Target: the 4-hydroxyphenylacetate 3-hydroxylase C-terminal domain-containing protein from Streptomyces sp. NRRL WC-3742.

Target sequence: MFDQVLIPWENVFCYDVDKANDFFYGSGFFYRAMFHACVRFAVKMDFLTGLLAKCLETTGTSEFRGVQSRLGEVLAYRNMFWALVDSMSHNPTTWPDGTVTPNGETAMAFRVLSSSVLPKVREIFLRDLGSALIYNNSHAKDWANPEIRPYLD

Starting minibinder, the first parent sequence: SSEKQLKLLQFLVVQILVVLYMDSEDEEADEKYEKAIKKIFKYMDEDKLLTIEELREILEEAMDEVDFPDAEETVDMVMEKLKEIVEKNSH

The predicted pose of the binder on its target:
Amino acid sequence: MFDQVLIPWENVFCYDVDKANDFFYGSGFFYRAMFHACVRFAVKMDFLTGLLAKCLETTGTSEFRGVQSRLGEVLAYRNMFWALVDSMSHNPTTWPDGTVTPNGETAMAFRVLSSSVLPKVREIFLRDLGSALIYNNSHAKDWANPEIRPYLD
Amino acid sequence: SSEKQLKLLQFLVVQILVVLYMDSEDEEADEKYEKAIKKIFKYMDEDKLLTIEELREILEEAMDEVDFPDAEETVDMVMEKLKEIVEKNSH
Repeated sequence: MFDQVLIPWENVFCYDVDKANDFFYGSGFFYRAMFHACVRFAVKMDFLTGLLAKCLETTGTSEFRGVQSRLGEVLAYRNMFWALVDSMSHNPTTWPDGTVTPNGETAMAFRVLSSSVLPKVREIFLRDLGSALIYNNSHAKDWANPEIRPYLD
Repeated sequence: SSEKQLKLLQFLVVQILVVLYMDSEDEEADEKYEKAIKKIFKYMDEDKLLTIEELREILEEAMDEVDFPDAEETVDMVMEKLKEIVEKNSH
């Protein structure tokens, strides 16, 4: 009937960029999202650290000192992000309105650090796995194909 | 040796999956790429070799499951280049 057809649009699909932005930051959603993202990143770092160690063992390159140092660097990043997770959960921020969120300063540290660490980890994987490819093949230059390497560079 | 070349092929596929995994921004996609990487390493831990077609299927399945754009075409192109690399290294 007409009253069923006239359901107000703003009650169903009322989206406003300014309202969405106020909701995102003013409700504590941002800090909860950063905590979840930090945990996800730390779990990913667990996998990448173990995977790097396994790849280096399998290729027979795990004994090279430069490789061991870079594995230690990846492990250090993994440990750093788990420390951020611990800080966010054990040192929550209490805001003036009484709202409690994961630590706000630590959440911002995660946001900044994750963007710089991921490229460094990617470079380590490409360098050390790429070195293994070169070591095992005298024609390794033929494998650095631009169509394949864009994901690796 | 062909065994050495298949081992190399497996590492090339893992390298591709690792890049996709690192670039992933979706937790479900992370799980799919991890699953694919773990499957390849399970064979390597047992000193077993995957065939080229089996590696292709692992890569394509992972990319399909995350709705990677043009996944089949991309996998075909990648596997063709990997076959060229393997053929070159048999001489």

Nothing here is assayed; every structure and every effect on binding is a model's prediction.

## Step 1

Problem: The binder's Asp23 and Asp45 form salt bridges with the target's Arg122 and Lys54, respectively. Is the D23H+D45E variant predicted to be a poorer binder than the parent sequence?

Solution: No, it is predicted to be about equivalent, so the parent stays. His23 hydrogen-bonds to and packs against Arg122, perhaps offsetting the lost bridge, while Glu45 still pairs with Lys54.

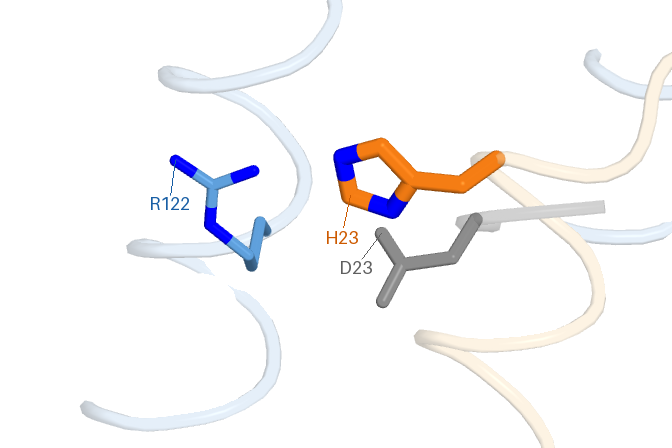
D23H beside target Arg122, with the old side chain gray, the new one orange and target residues blue. Each close-up shows one of several predicted models, with close polar atoms joined by dashes; the discussion ignores those that don't recur across predictions.

## Step 2

Problem: Binder Phe11 touches target Cys55, Thr58 and Thr59; Met22 sits among Leu48, Val121, Arg122 and Phe125; Glu34 meets Phe47. Does F11K+M22R+E34L strengthen the binder's hold?

Solution: No, predicted binding gets far weaker. The model cannot place this variant reliably. Two new charges on largely nonpolar surfaces are a plausible cause.

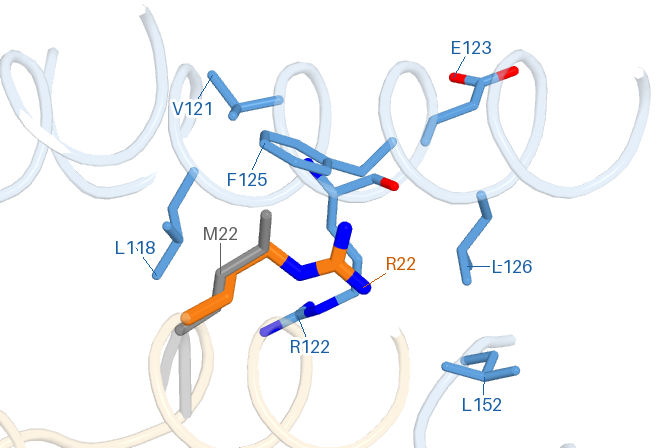
M22R laid onto the parent's pose, near target Val121, Arg122 and Phe125.

## Step 3

Problem: Binder Met22 occupies the target pocket around Leu48, Val121 and Phe125. Good or bad for binding: M22D alone?

Solution: Very bad, by prediction, with no dependable placement. Aspartate is probably too short to fill the pocket and costly to pull out of water.

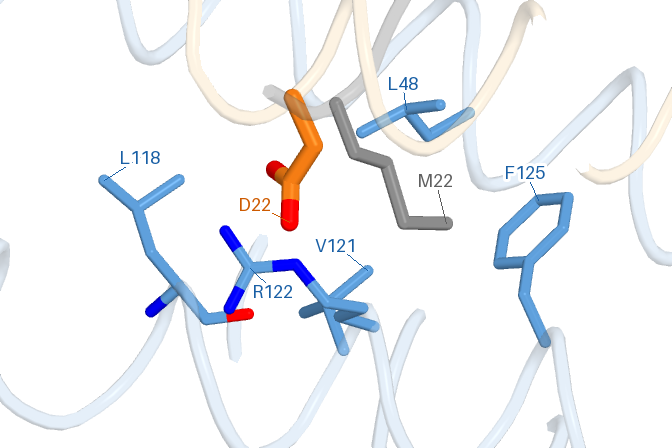
M22D among target Leu48, Leu118, Val121, Arg122 and Phe125.

## Step 4

Problem: Binder Lys4 hydrogen-bonds to the backbone of target Asn136, and Met22 fills its pocket. Assume K4R+M22L is introduced. Is binding predicted to drop?

Solution: No, it is predicted to stay level, and the parent remains. Arg4 reaches target Ser138 and His139. Leu22 trades Phe125 for Leu118, and binder Leu12 loses target Leu133. The pocket apparently accepts another nonpolar side chain.

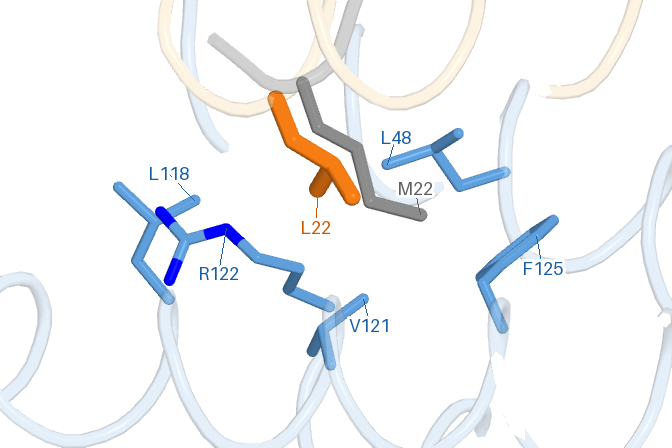
M22L among target Leu48, Leu118, Val121, Arg122 and Phe125.

## Step 5

Problem: Glu25, in a binder loop, only grazes target Arg40. Will E25Q let the binder engage more strongly?

Solution: No, about as strongly in the model, so the mutation is not kept. Gln25 is just as peripheral, suggesting that this charge matters little.

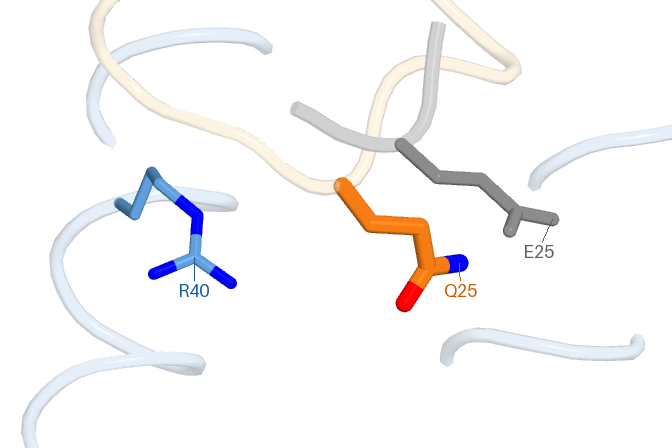
E25Q near target Arg40.

## Step 6

Problem: Binder Asp30 bridges to target Arg40 and Lys44, Asp45 pairs with Lys54, and Asn89 hydrogen-bonds to Asn137. Is D30G+D45A+N89I a poorer binder than the parent sequence?

Solution: Yes, it is predicted to be poorer, and its placement is uncertain. The new side chains cannot make those polar bonds, and glycine may loosen helix 2. Any of these could be responsible.

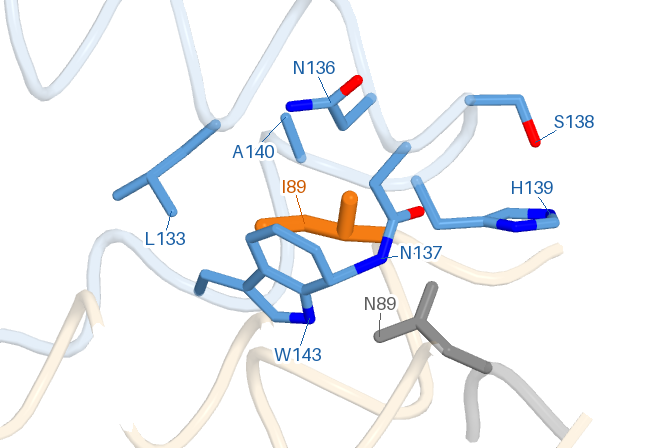
N89I laid onto the parent's pose, near target Asn136, Asn137 and Trp143.

## Step 7

Problem: Asp30, on binder helix 2, pairs with target Arg40 and Lys44. Does D30E strengthen the binder's hold?

Solution: No, modelled binding gets weaker. Both salt bridges survive, but binder Ser24 loses its backbone hydrogen bond to Lys44. The longer acid may draw that lysine out of position.

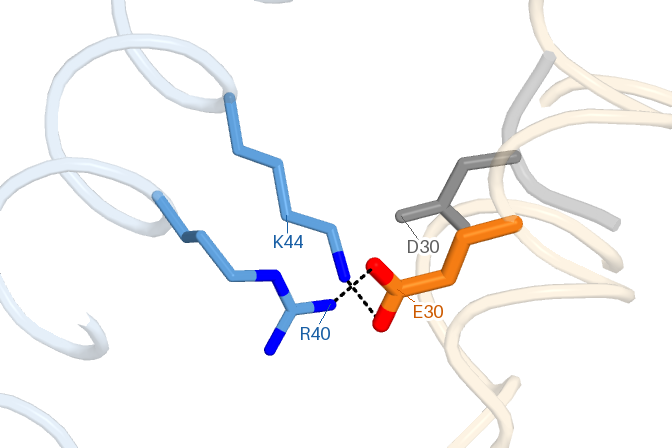
D30E beside target Arg40 and Lys44.

## Step 8

Problem: Binder Ile16 rests on target Ile148, Glu25 skims Arg40, and Asp30 pairs with Arg40 and Lys44. Good or bad for binding: I16F+E25Y+D30E?

Solution: Bad, the model predicts. Glu30 keeps the bridges, but neither aromatic ring finds a lasting partner. The binder shifts, and its Gln15 leaves target Leu126. Given step 7, D30E may be enough to explain the decline.

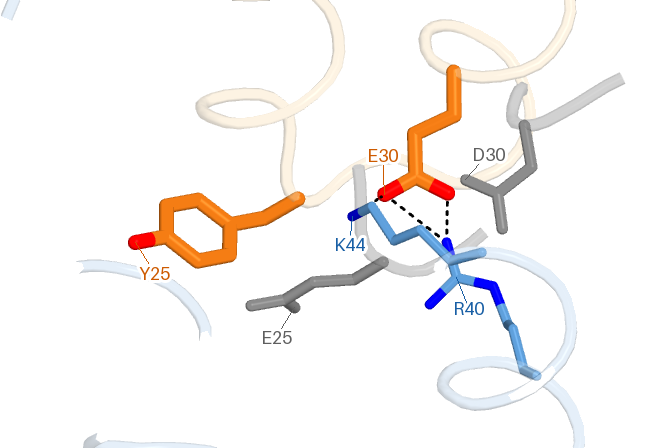
D30E+E25Y near target Arg40 and Lys44.

## Step 9

Problem: Val19, on binder helix 1, touches target Leu152. Assume V19M is introduced. Is binding predicted to drop?

Solution: No, it is predicted to rise, and this variant becomes the parent sequence. The binder shifts, with Met19 lying against target Arg122 and Leu126. The longer, flexible side chain probably reaches surface that valine cannot.

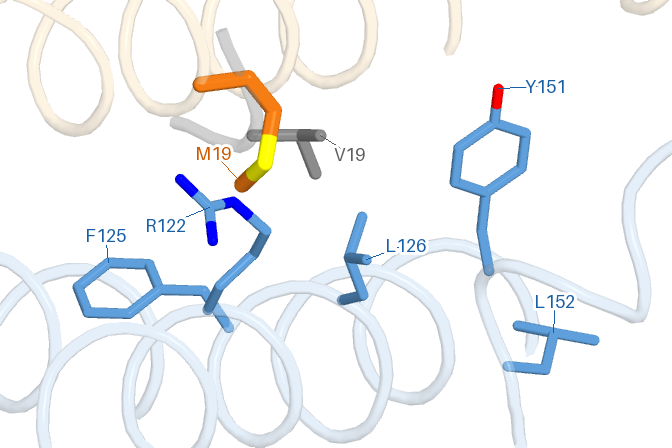
V19M near target Arg122, Leu126 and Leu152.

## Step 10

Problem: Binder Tyr21 lies against target Lys44, Phe47 and Leu48, with a backbone hydrogen bond to Lys44. Asp23 pairs with target Arg122, and Glu27 touches Arg40. Will Y21E+D23Y+E27N let the binder engage more strongly?

Solution: No, far less strongly by prediction, and no trustworthy pose emerges. Giving up both aromatic packing and a salt bridge is a likely cause.

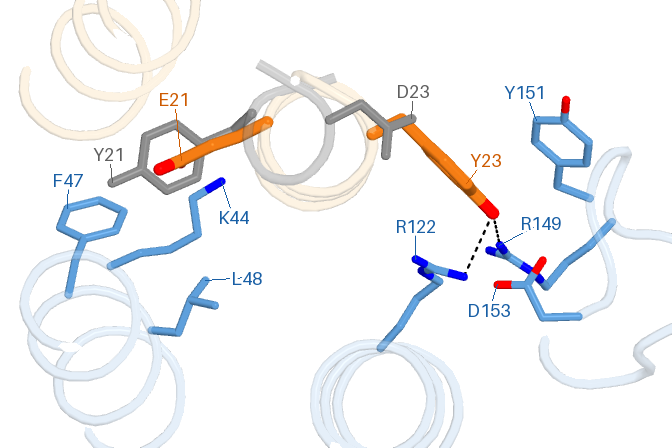
Y21E+D23Y near target Lys44, Phe47, Leu48 and Arg122.

## Step 11

Problem: Binder Ile16 now has no stable target contact, while Asp45 still pairs with target Lys54. Is I16K+D45E a poorer binder than the parent sequence?

Solution: No, it is predicted to be better, and both mutations carry forward. Glu45 keeps the bridge, and Lys16 has no consistent partner. The binder shifts, bringing its Gln15 onto target Leu152 and its Ile85 onto Tyr151. That repositioning may help, but the mutated residues' own contacts do not explain the gain.

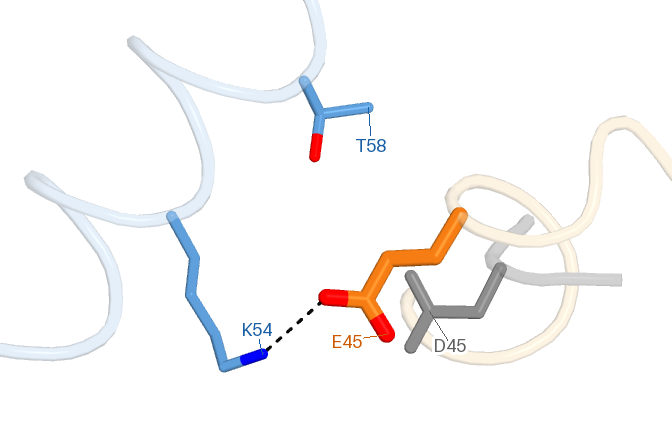
D45E beside target Lys54 and Thr58.

## Step 12

Problem: Binder Ser24 makes a backbone hydrogen bond to target Lys44, and Ile37 nestles against Phe47 and Leu51. Does S24Y+I37F strengthen the binder's hold?

Solution: No, computed binding gets far weaker. Tyr24 keeps the hydrogen bond, but Phe37 holds only Leu51. The binder moves, and despite some new contacts, its Met22 loses target Phe125 and its Phe41 loses Cys55. Either bulky ring might disturb the fit.

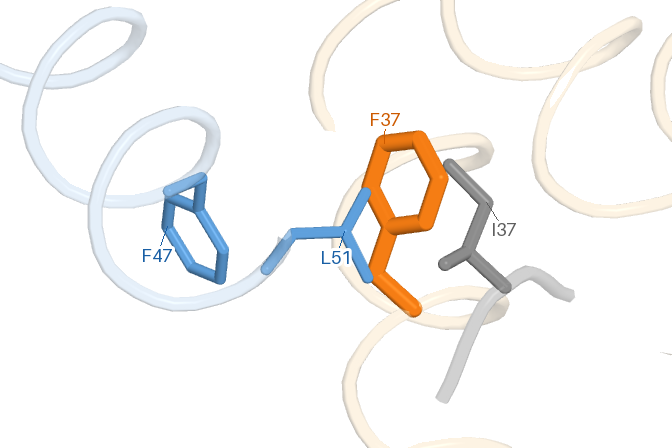
I37F beside target Phe47 and Leu51.

## Step 13

Problem: Binder Asp23 and Glu45 pair with target Arg122 and Lys54, while Leu82 has no regular target partner. Good or bad for binding: D23E+E45K+L82I?

Solution: Bad, by prediction. Glu23 loses the bridge, and Lys45 sets a positive charge beside Lys54. These costs probably outweigh new contacts, such as Ile82 against target Tyr151.

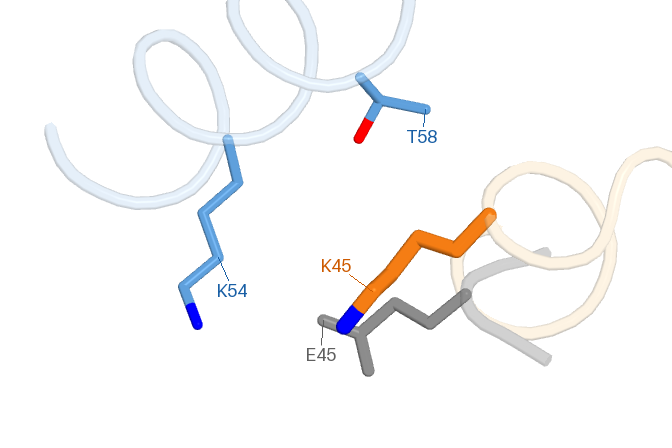
E45K beside target Lys54 and Thr58.

## Step 14

Problem: Binder Phe11 now touches target Leu133; Gln15 meets Leu129 and Leu152; Phe41 covers Leu51, Lys54 and Cys55. Assume F11M+Q15I+F41M is introduced. Is binding predicted to drop?

Solution: No, it is predicted to rise, giving a new parent sequence. All three positions keep their partners and Met11 adds Cys55, although binder Ile85 leaves target Tyr151. Isoleucine may suit the leucines better than polar glutamine, and methionines may fit more easily than rigid rings, but their contributions cannot be separated.

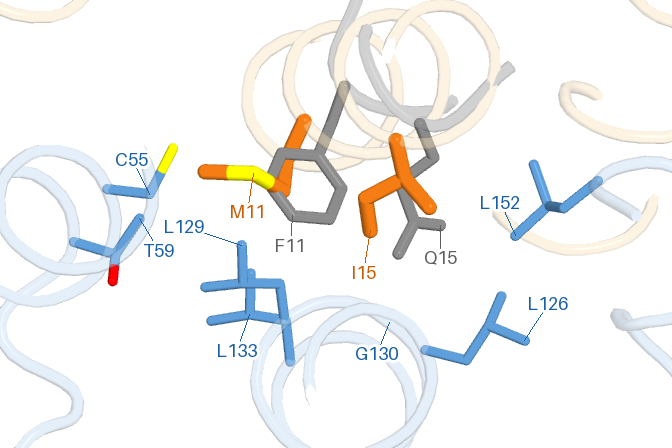
Q15I+F11M near target Cys55, Leu129, Leu133 and Leu152.

## Step 15

Problem: Binder Tyr21 contacts target Lys44, Phe47 and Leu48, and Glu34 also leans on Phe47. Will Y21D+E34A let the binder engage more strongly?

Solution: No, it is expected to engage far less strongly. The binder adopts a different pose, with Asp21 forming a salt bridge to Lys44 and Ala34 lacking a firm contact. The new charge pair apparently cannot replace the packing around Phe47.

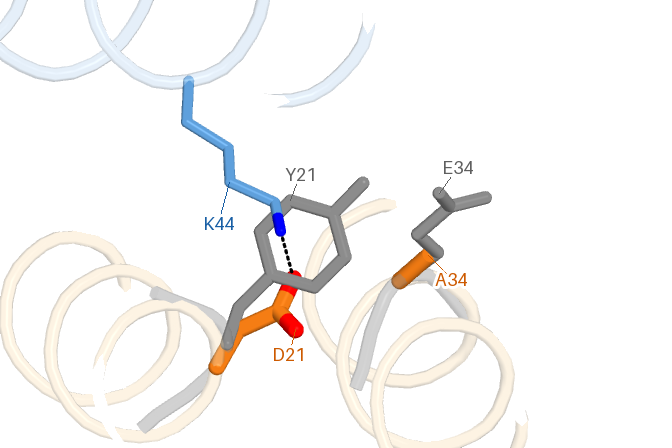
Y21D+E34A with target Lys44, the parent binder laid onto the new pose.

## What this target wants

The best design comes from step 14. It carries F11M+Q15I+I16K+V19M+F41M+D45E and is predicted to bind far better than the start.

Final sequence: SSEKQLKLLQMLVVIKLVMLYMDSEDEEADEKYEKAIKKIMKYMEEDKLLTIEELREILEEAMDEVDFPDAEETVDMVMEKLKEIVEKNSH

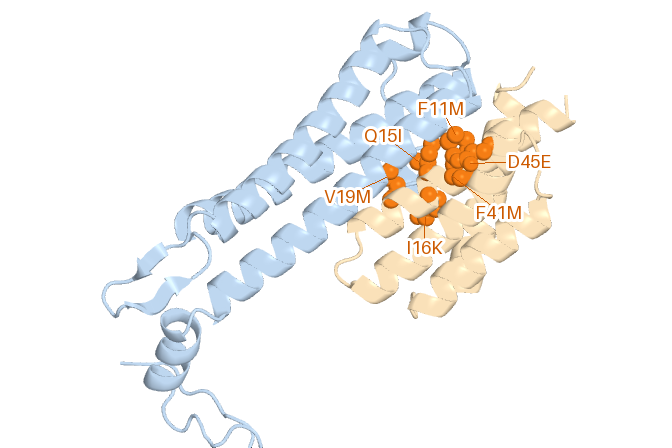
The final complex, with the target pale blue, the binder pale orange and side chains that differ from the start as orange spheres.

The predictions favor a nonpolar face on binder helix 1: Met11 against target Cys55 and Leu133, Ile15 against Leu129 and Leu152, and methionine or leucine at 22 in the pocket by Leu48 and Val121. Binder Met19, reaching target Arg122 and Leu126, is the only gain traced to a single mutation. The target surface from Phe47 to Cys55 appears to prefer an aromatic residue at binder position 21, isoleucine at 37 and a sizeable nonpolar side chain, such as methionine, at 41.

Around this core, the predictions favor binder acids facing target bases: Asp23 at Arg122, Asp30 at Lys44 and an acid at 45 facing Lys54. Length matters at 30, where glutamate does worse despite its matching charge.

The predictions discourage charge at binder position 22. Less certainly, because these mutations come in combinations, they also discourage acids at 21, lysine at 45 and bulky rings at 24 and 37.